The target is the ribonuclease P protein component from an unclassified Oleiphilus.

Target sequence: MTETSDKTFPKSIRLLNAKDYSEVFSSVDIKISTQFFLCLARKRHDTNPRLGIIVAKKNVRLAVNRNRVKRLLRESFRHHKQDIPSYDIVLLAKHSSNQAEAEKISKELQYVWRKLKQKAKS

Starting nanobody, numbered sequentially along the chain: EVQLVESGGGLVQAGGSLRLSCAASGSTLSDNINRWYRQAPGKQRELVASILLDGSTYYVDSVKGRFTISRDNAENTLYLQMNSLKPEDTAVYYCWDLDLGDSLEKYWGQGTQVTVSS

In silico complex, binder last:
Amino acid sequence: MTETSDKTFPKSIRLLNAKDYSEVFSSVDIKISTQFFLCLARKRHDTNPRLGIIVAKKNVRLAVNRNRVKRLLRESFRHHKQDIPSYDIVLLAKHSSNQAEAEKISKELQYVWRKLKQKAKS
Amino acid sequence: EVQLVESGGGLVQAGGSLRLSCAASGSTLSDNINRWYRQAPGKQRELVASILLDGSTYYVDSVKGRFTISRDNAENTLYLQMNSLKPEDTAVYYCWDLDLGDSLEKYWGQGTQVTVSS
């Protein structure tokens, strides 16, 4: 398999288990809060960023909507990975994402990645 | 107002067991991320165990296999079952709640003393 920022979401760019998530929550280096998302990031020593997604049932009640939000998050991360700094990133979907149009979600995610890059340089 | 109240601490002989409780008001624990921390005399506060929204758990190596974190959603209470206690487990134990609302607020309990005699 090739080393590319292609359409797949391989294990090498994902937070895989409760330990991975817990370590981000223990030491948050960057926090970005937007209308639709809360982004928590912890600096990595490796070269690639990793993404963990939380779409809680209390925030997005219908499974079809949770899966839609997760898909949009994974797609945005994959498309922008080259510009995302090497952090372990947890994205939490807020209740407001439940009703949001895909275009608005995508636009806000671009803002999140840009803001993360800016904060990573400080 | 969020309040976290720990109980169940005390003096116990090595090898013994204790169950800590953390009753929460003003926050729904099952909607959040919950943890137990501990602080031994002269040391920094350290993570002991975490429980996530989906009920998955994480433990530091020194307590793995001996301690169990759990949550009772109906009673809005977090637990730490501590078995096979050792003198090095002596510490003040703190309940911790991370409210996953828009501002990401952290709340601490007052702590409960656990003392393990040799």
């Amino acid at each position: 398999m090739t080393e590319t920022s292609d359409k797949t979401f391989p294990k090498s760019i994902r937070l895989l288990n409760a330990k991975d998530y817990s370590e981000v929550f223990s030491s948050v280096d960057i926090k970005i809060s937007t209308q639709f998302f809360l982004c928590l990031a912890r600096k990595r020593h490796d070269t690639n960023p990793r993404l963990g997604i939380i779409v809680a049932k209390k925030n997005v009640r219908l499974a079809v909507n949770r899966n839609r939000v997760k898909r949009l998050l994974r797609e945005s991360f994959r498309h922008h990975k080259q510009d995302i700094p090497s952090y372990d990133i947890v994205l939490l979907a807020k209740h407001s994402s439940n009703q949001a149009e895909a275009e608005k979600i995508s636009k806000e995610l671009q803002y999140v990645w840009r803001k993360l890059k800016q904060k990573a340089k400080s | 107002e969020v309040q976290l109240v720990e109980s169940g601490g005390g003096l116990v002989q090595a090898g013994g067991s204790l169950r800590l409780s953390c009753a929460a008001s003003g926050s729904t624990l099952s909607d959040n991320i919950n943890r137990w921390y501990r602080q031994a005399p002269g040391k920094q506060r350290e993570l002991v165990a975490s429980i996530l929204l989906d009920g998955s758990t994480y433990y530091v190596d020194s307590v793995k296999g001996r301690f169990t974190i759990s949550r009772d959603n109906a009673e809005n209470t977090l637990y730490l079952q501590m078995n096979s206690l050792k003198p090095e487990d002596t510490a003040v134990y703190y309940c911790w709640d991370l409210d996953l609302g828009d501002s990401l607020e952290k709340y601490w309990g007052q702590g409960t003393q656990v003392t393990v005699s040799s």

Nothing here is measured in a lab: every structure and every outcome is a computed prediction.

## Trial 1: R35K

The predicted effect of R35K on binding is unfavorable, so the starting design remains the baseline. In the binder's CDR1, R35 hydrogen-bonds to target helix residues S22 and S26, including the backbone of S22. Lysine keeps only the bond to the S22 side chain. The charge is the same, which suggests that the site needs the reach and spread of arginine's hydrogen-bond donors.

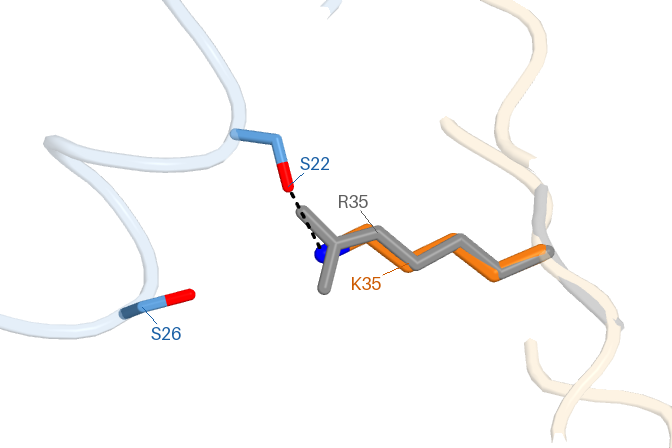
R35K beside target S22 and S26, with the old binder laid onto the new pose, the old side chain in gray, the new in orange and target residues in blue. Dashes in these pictures mark polar contacts in a single prediction; the text goes by what most predictions agree on, which may be fewer bonds.

## Trial 2: N32R, T57S, L98Y

The variant carrying N32R, T57S and L98Y loses much predicted strength against the baseline and is dropped. Beforehand, binder N32 and T57 only graze target K58 and A18, respectively, while L98 in CDR3 packs against target F25. The variant has no reliable modelled placement, so there are no new contacts to read, and no single change can be blamed.

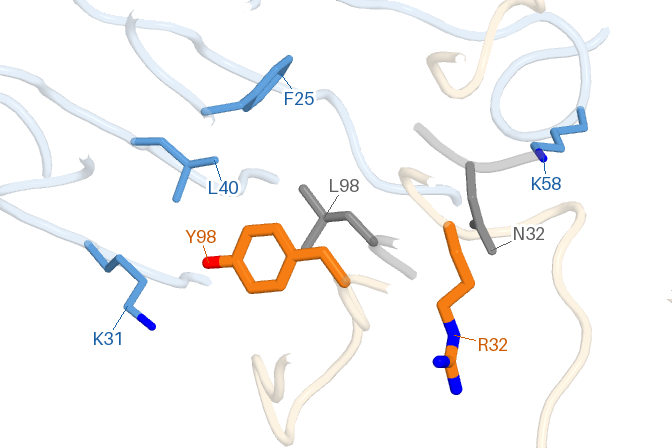
L98Y and N32R with target F25, K31, L40 and K58.

## Trial 3: Y58E

Y58E is likely detrimental to binding, and the baseline stands. The binder's CDR2 tyrosine lies against target K19. Glutamate might seem a natural partner for lysine, but the modelled complex becomes uncertain. A ring resting on the lysine's hydrocarbon stem may be worth more than an exposed opposite charge.

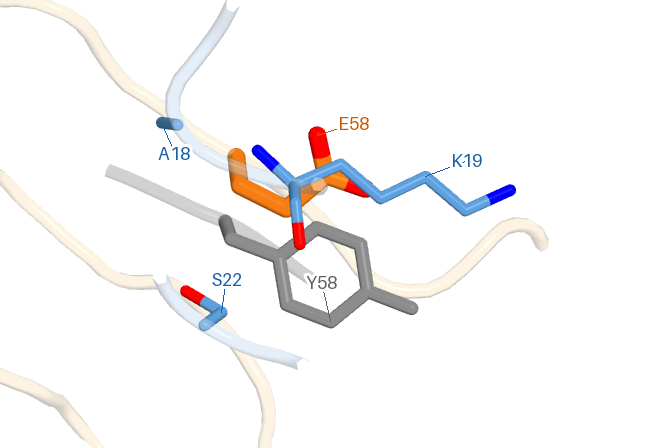
Y58E with target A18, K19 and S22.

## Trial 4: E105P

E105P has essentially no predicted effect on binding and is not kept. Neither glutamate nor proline at this CDR3 position makes lasting contact with the target, which probably explains why losing a charge and restricting the backbone matter so little.

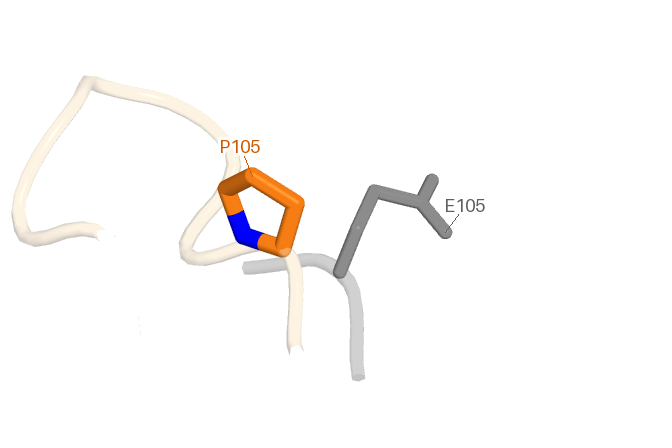
E105P, with no target residue near enough to draw.

## Trial 5: L53N, T57V, L104F

With L53N, T57V and L104F, the modelled interaction gains strength, and all three enter the baseline. The CDR2 contacts stay marginal: binder position 53 still brushes target I54 and A56, and position 57 brushes A18.

The visible difference is in CDR3. Binder L104 packs against target L38 and L40, whereas F104 covers L38, L92 and K94, and binder L100 gives up its own contact with L92. The ring plausibly suits this patch of strand leucines and a lysine stem, although this trial alone cannot apportion the credit.

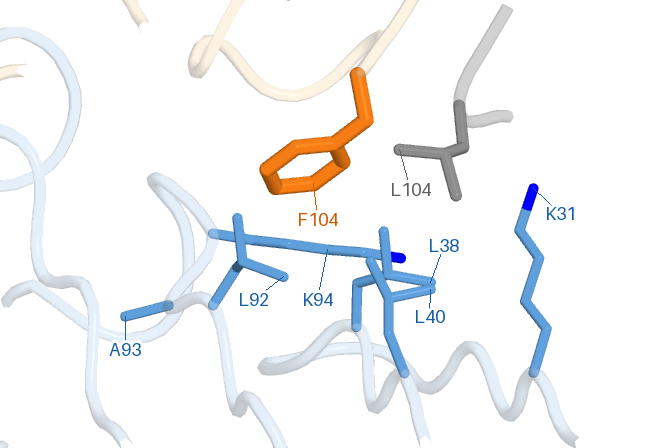
L104F with target K31, L38, L40, L92, A93 and K94.

## Trial 6: F104L

F104L is likely very detrimental to binding, so F104 stays. The restored leucine returns to target L38 and L40 and loses L92 and K94. Because N53 and V57 remain, this reversal isolates position 104 and shows that the phenylalanine matters in this background. Being hydrophobic is apparently insufficient without the ring's breadth.

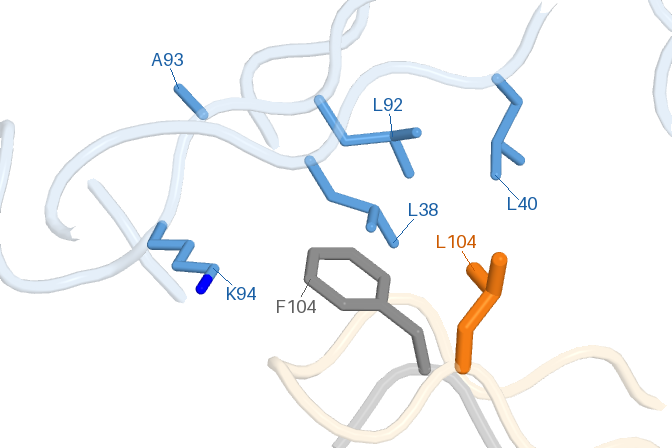
F104L with target L38, L40, L92, A93 and K94.

## Trial 7: L98F

The predicted effect of L98F is favorable, and it joins the baseline. Both side chains pack against target F25, and binder L100 now also contacts target I54. A larger, flat side chain may fit the aromatic F25 better while settling the neighboring stretch of CDR3.

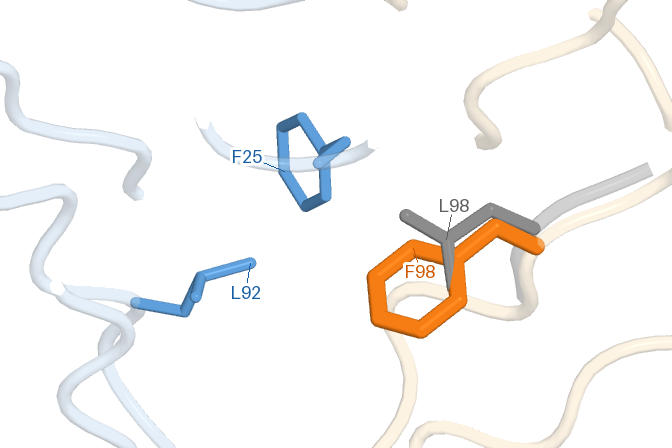
L98F with target F25 and L92.

## Trial 8: Y58G

The Y58G variant loses a great deal of modelled strength and is set aside. In this baseline, binder Y58 spans target A18, K19 and S22, while glycine only skims A18 and K19. Binder D102 also loses its packing against target K94 and H95. A new salt bridge from binder D61 to target K19 does not compensate, again suggesting that covering this helix matters more than pairing with its charge.

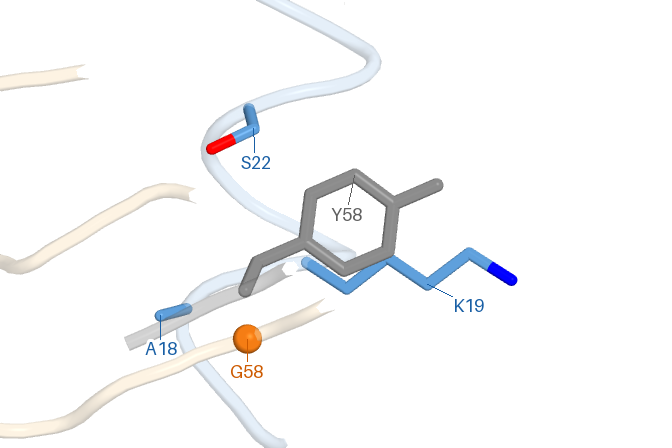
Y58G with target A18, K19 and S22.

## Trial 9: F98H

F98H is likely to harm binding severely, and the baseline keeps F98. Phenylalanine packs against target F25, but with histidine no dependable binding geometry emerges. Histidine is aromatic too, though smaller and polar. Since even leucine supports this contact, the position seems to need a nonpolar surface first.

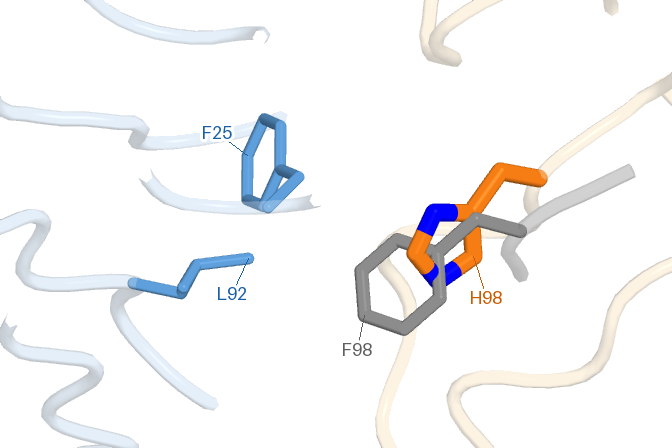
F98H with target F25 and L92.

## Trial 10: Y58W

The computed effect of Y58W is unfavorable, so Y58 is retained. Tryptophan still packs against target A18 and K19 but loses tyrosine's contact with S22. The setback is smaller than with glycine, suggesting that a ring helps here and that tyrosine's shape follows the helix better than a bulkier one.

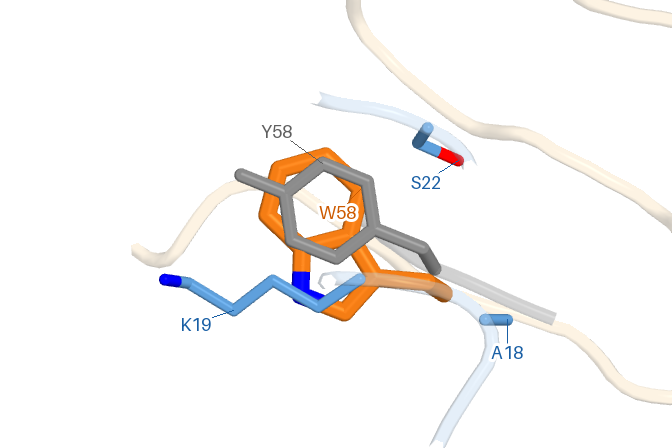
Y58W with target A18, K19 and S22.

## Trial 11: F104P

The F104P variant loses predicted strength against the baseline and is discarded. Proline holds onto target L38 but lets go of L92 and K94. Binder L100 shifts from target I54 to L92, and binder D102 stops packing against K94. Proline is probably too compact to span the patch, and its constrained backbone may contribute to the rearrangement.

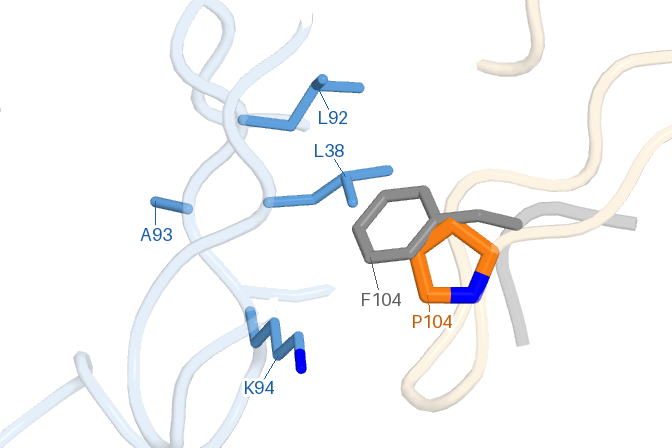
F104P with target L38, L92, A93 and K94.

## Trial 12: I33V, F98L, G101D

Together, I33V, F98L and G101D are likely very detrimental to binding, and none is adopted. Binder positions 33 and 98 both still pack against target F25 with their smaller side chains. D101, like the glycine, makes only glancing contact with target K58 and N59.

These unchanged partners do not explain the large loss. Thinner packing around F25 is plausible, since F98L undoes the gain of trial 7, but the other changes may contribute.

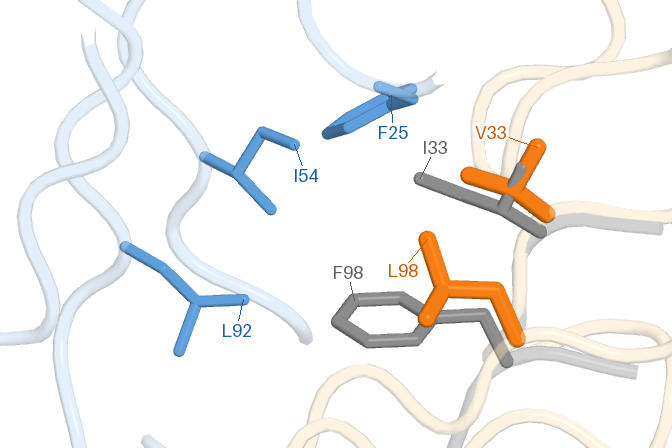
I33V and F98L with target F25, I54 and L92.

## Trial 13: S50K

The predicted effect of S50K is strongly unfavorable, leaving the baseline as it is. The small serine in the binder's CDR2 hydrogen-bonds to target S22, and with lysine the binder has no well-defined position on the target. A long, charged side chain probably cannot be accommodated so close to the helix.

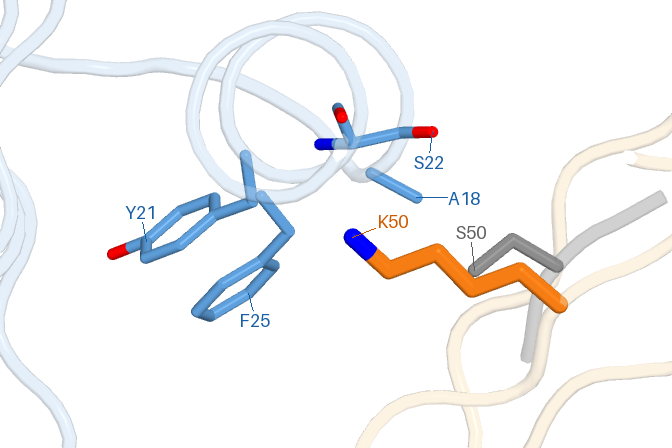
S50K with target A18, Y21, S22 and F25.

## Trial 14: S103G

The S103G variant gains modelled strength and becomes the baseline. Neither residue at this CDR3 position steadily touches the target, and the differences appear elsewhere. Binder D31 in CDR1 gains packing against target loop residues A56 and K57 and a hydrogen bond to the K57 backbone, while binder L100 loses target I54. Glycine's backbone freedom may let the binder seat differently, but any such mechanism is indirect.

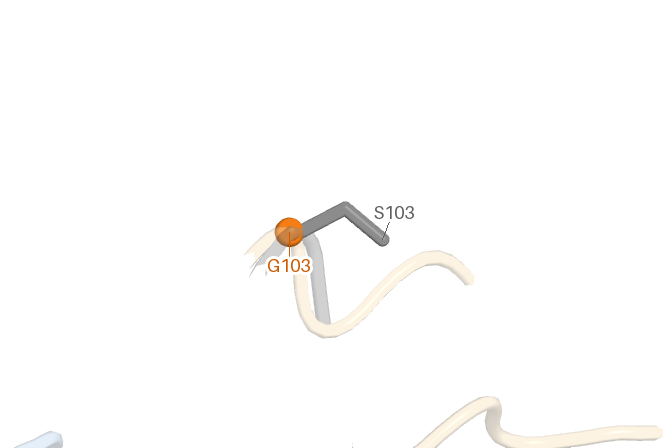
S103G, with no target residue near enough to draw.

## Trial 15: S50A, D102N, F104Y

The combination of S50A, D102N and F104Y is likely detrimental to binding and is not carried forward. Binder S50 now only grazes target S22, as does alanine. Y104 keeps phenylalanine's packing and adds hydrogen bonds to target N59 and the A93 backbone, and binder R35 gains packing against target S22 and F25.

However, N102 loses aspartate's packing against target K94 and H95 and its bond to the H95 backbone. Binder D31 also loses target A56 and its bonds to the K57 and K58 backbone. These losses may outweigh the gains, but no change is tested alone, so Y104's own value remains open.

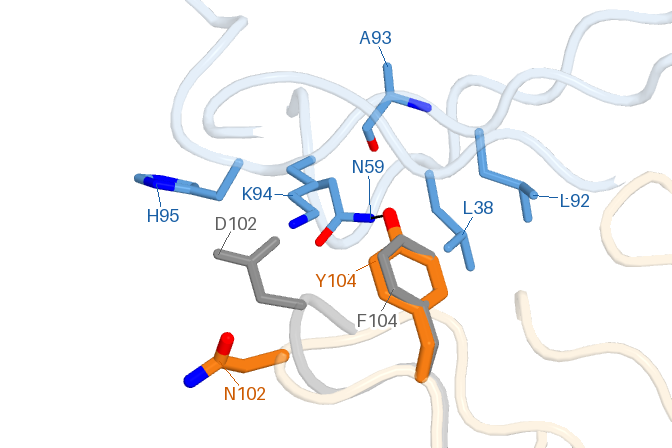
F104Y and D102N with target L38, N59, L92, A93, K94 and H95.

## Trial 16: F104E

The predicted effect of F104E is unfavorable, and F104 remains. Glutamate forms salt bridges with target K31 and K94, hydrogen-bonds to target S33 and still packs against L38, while binder R35 gains contact with target F25. However, position 104 loses target L92, and binder D102 stops packing against K94 and H95. Exposed charge pairs compete with water and apparently do not replace the ring's nonpolar coverage.

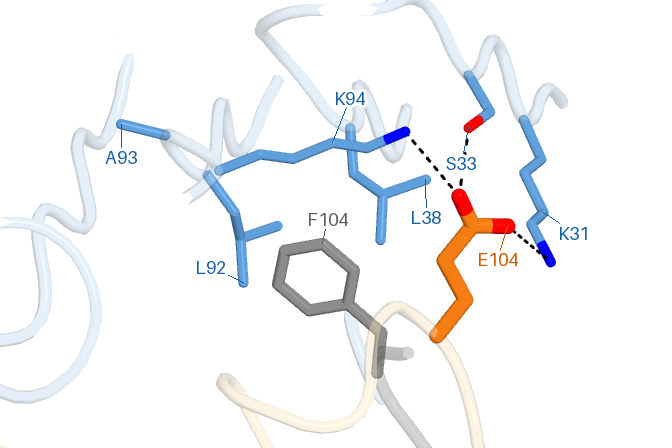
F104E with target K31, S33, L38, L92, A93 and K94.

## What the target wants

The best design is that of trial 14, carrying L53N, T57V, L98F, S103G and L104F. It is predicted to bind far better than the start, with a confidently modelled interface.

Final sequence: EVQLVESGGGLVQAGGSLRLSCAASGSTLSDNINRWYRQAPGKQRELVASILNDGSVYYVDSVKGRFTISRDNAENTLYLQMNSLKPEDTAVYYCWDFDLGDGFEKYWGQGTQVTVSS

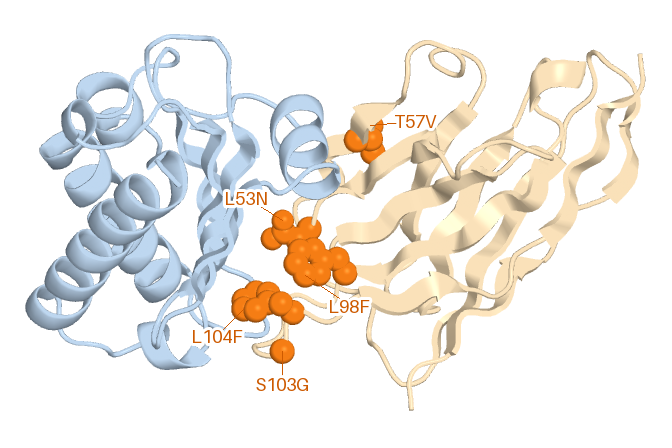
The final complex, with the target in pale blue, the binder in pale orange and side chains that differ from the start as orange spheres.

The predictions favor a nonpolar, aromatic core. Binder F98 packs against target F25 and L92, with I33 also on F25, while binder F104 covers target L38, L92 and K94. Along the target helix, they favor tyrosine at binder position 58 over A18, K19 and S22, arginine at 35 for bonding to S22 and S26, and a small residue at 50. Glycine is preferred to serine at 103, although it makes no steady contact.

Polar contacts surround this core. Binder T28, D31, N32, D99 and L100 engage the target's A56–N59 loop, including a salt bridge from D99 to K58, and binder D102 holds target K94 and H95. None of these positions is varied alone, so their individual importance is less certain, as is the value of N53 and V57.

The predictions argue against histidine at binder position 98, lysine at 35 or 50, glycine or tryptophan at 58, and leucine or proline at 104. Above all, they disfavor trading the rings at 58 and 104 for glutamate, however inviting the target's nearby lysines look.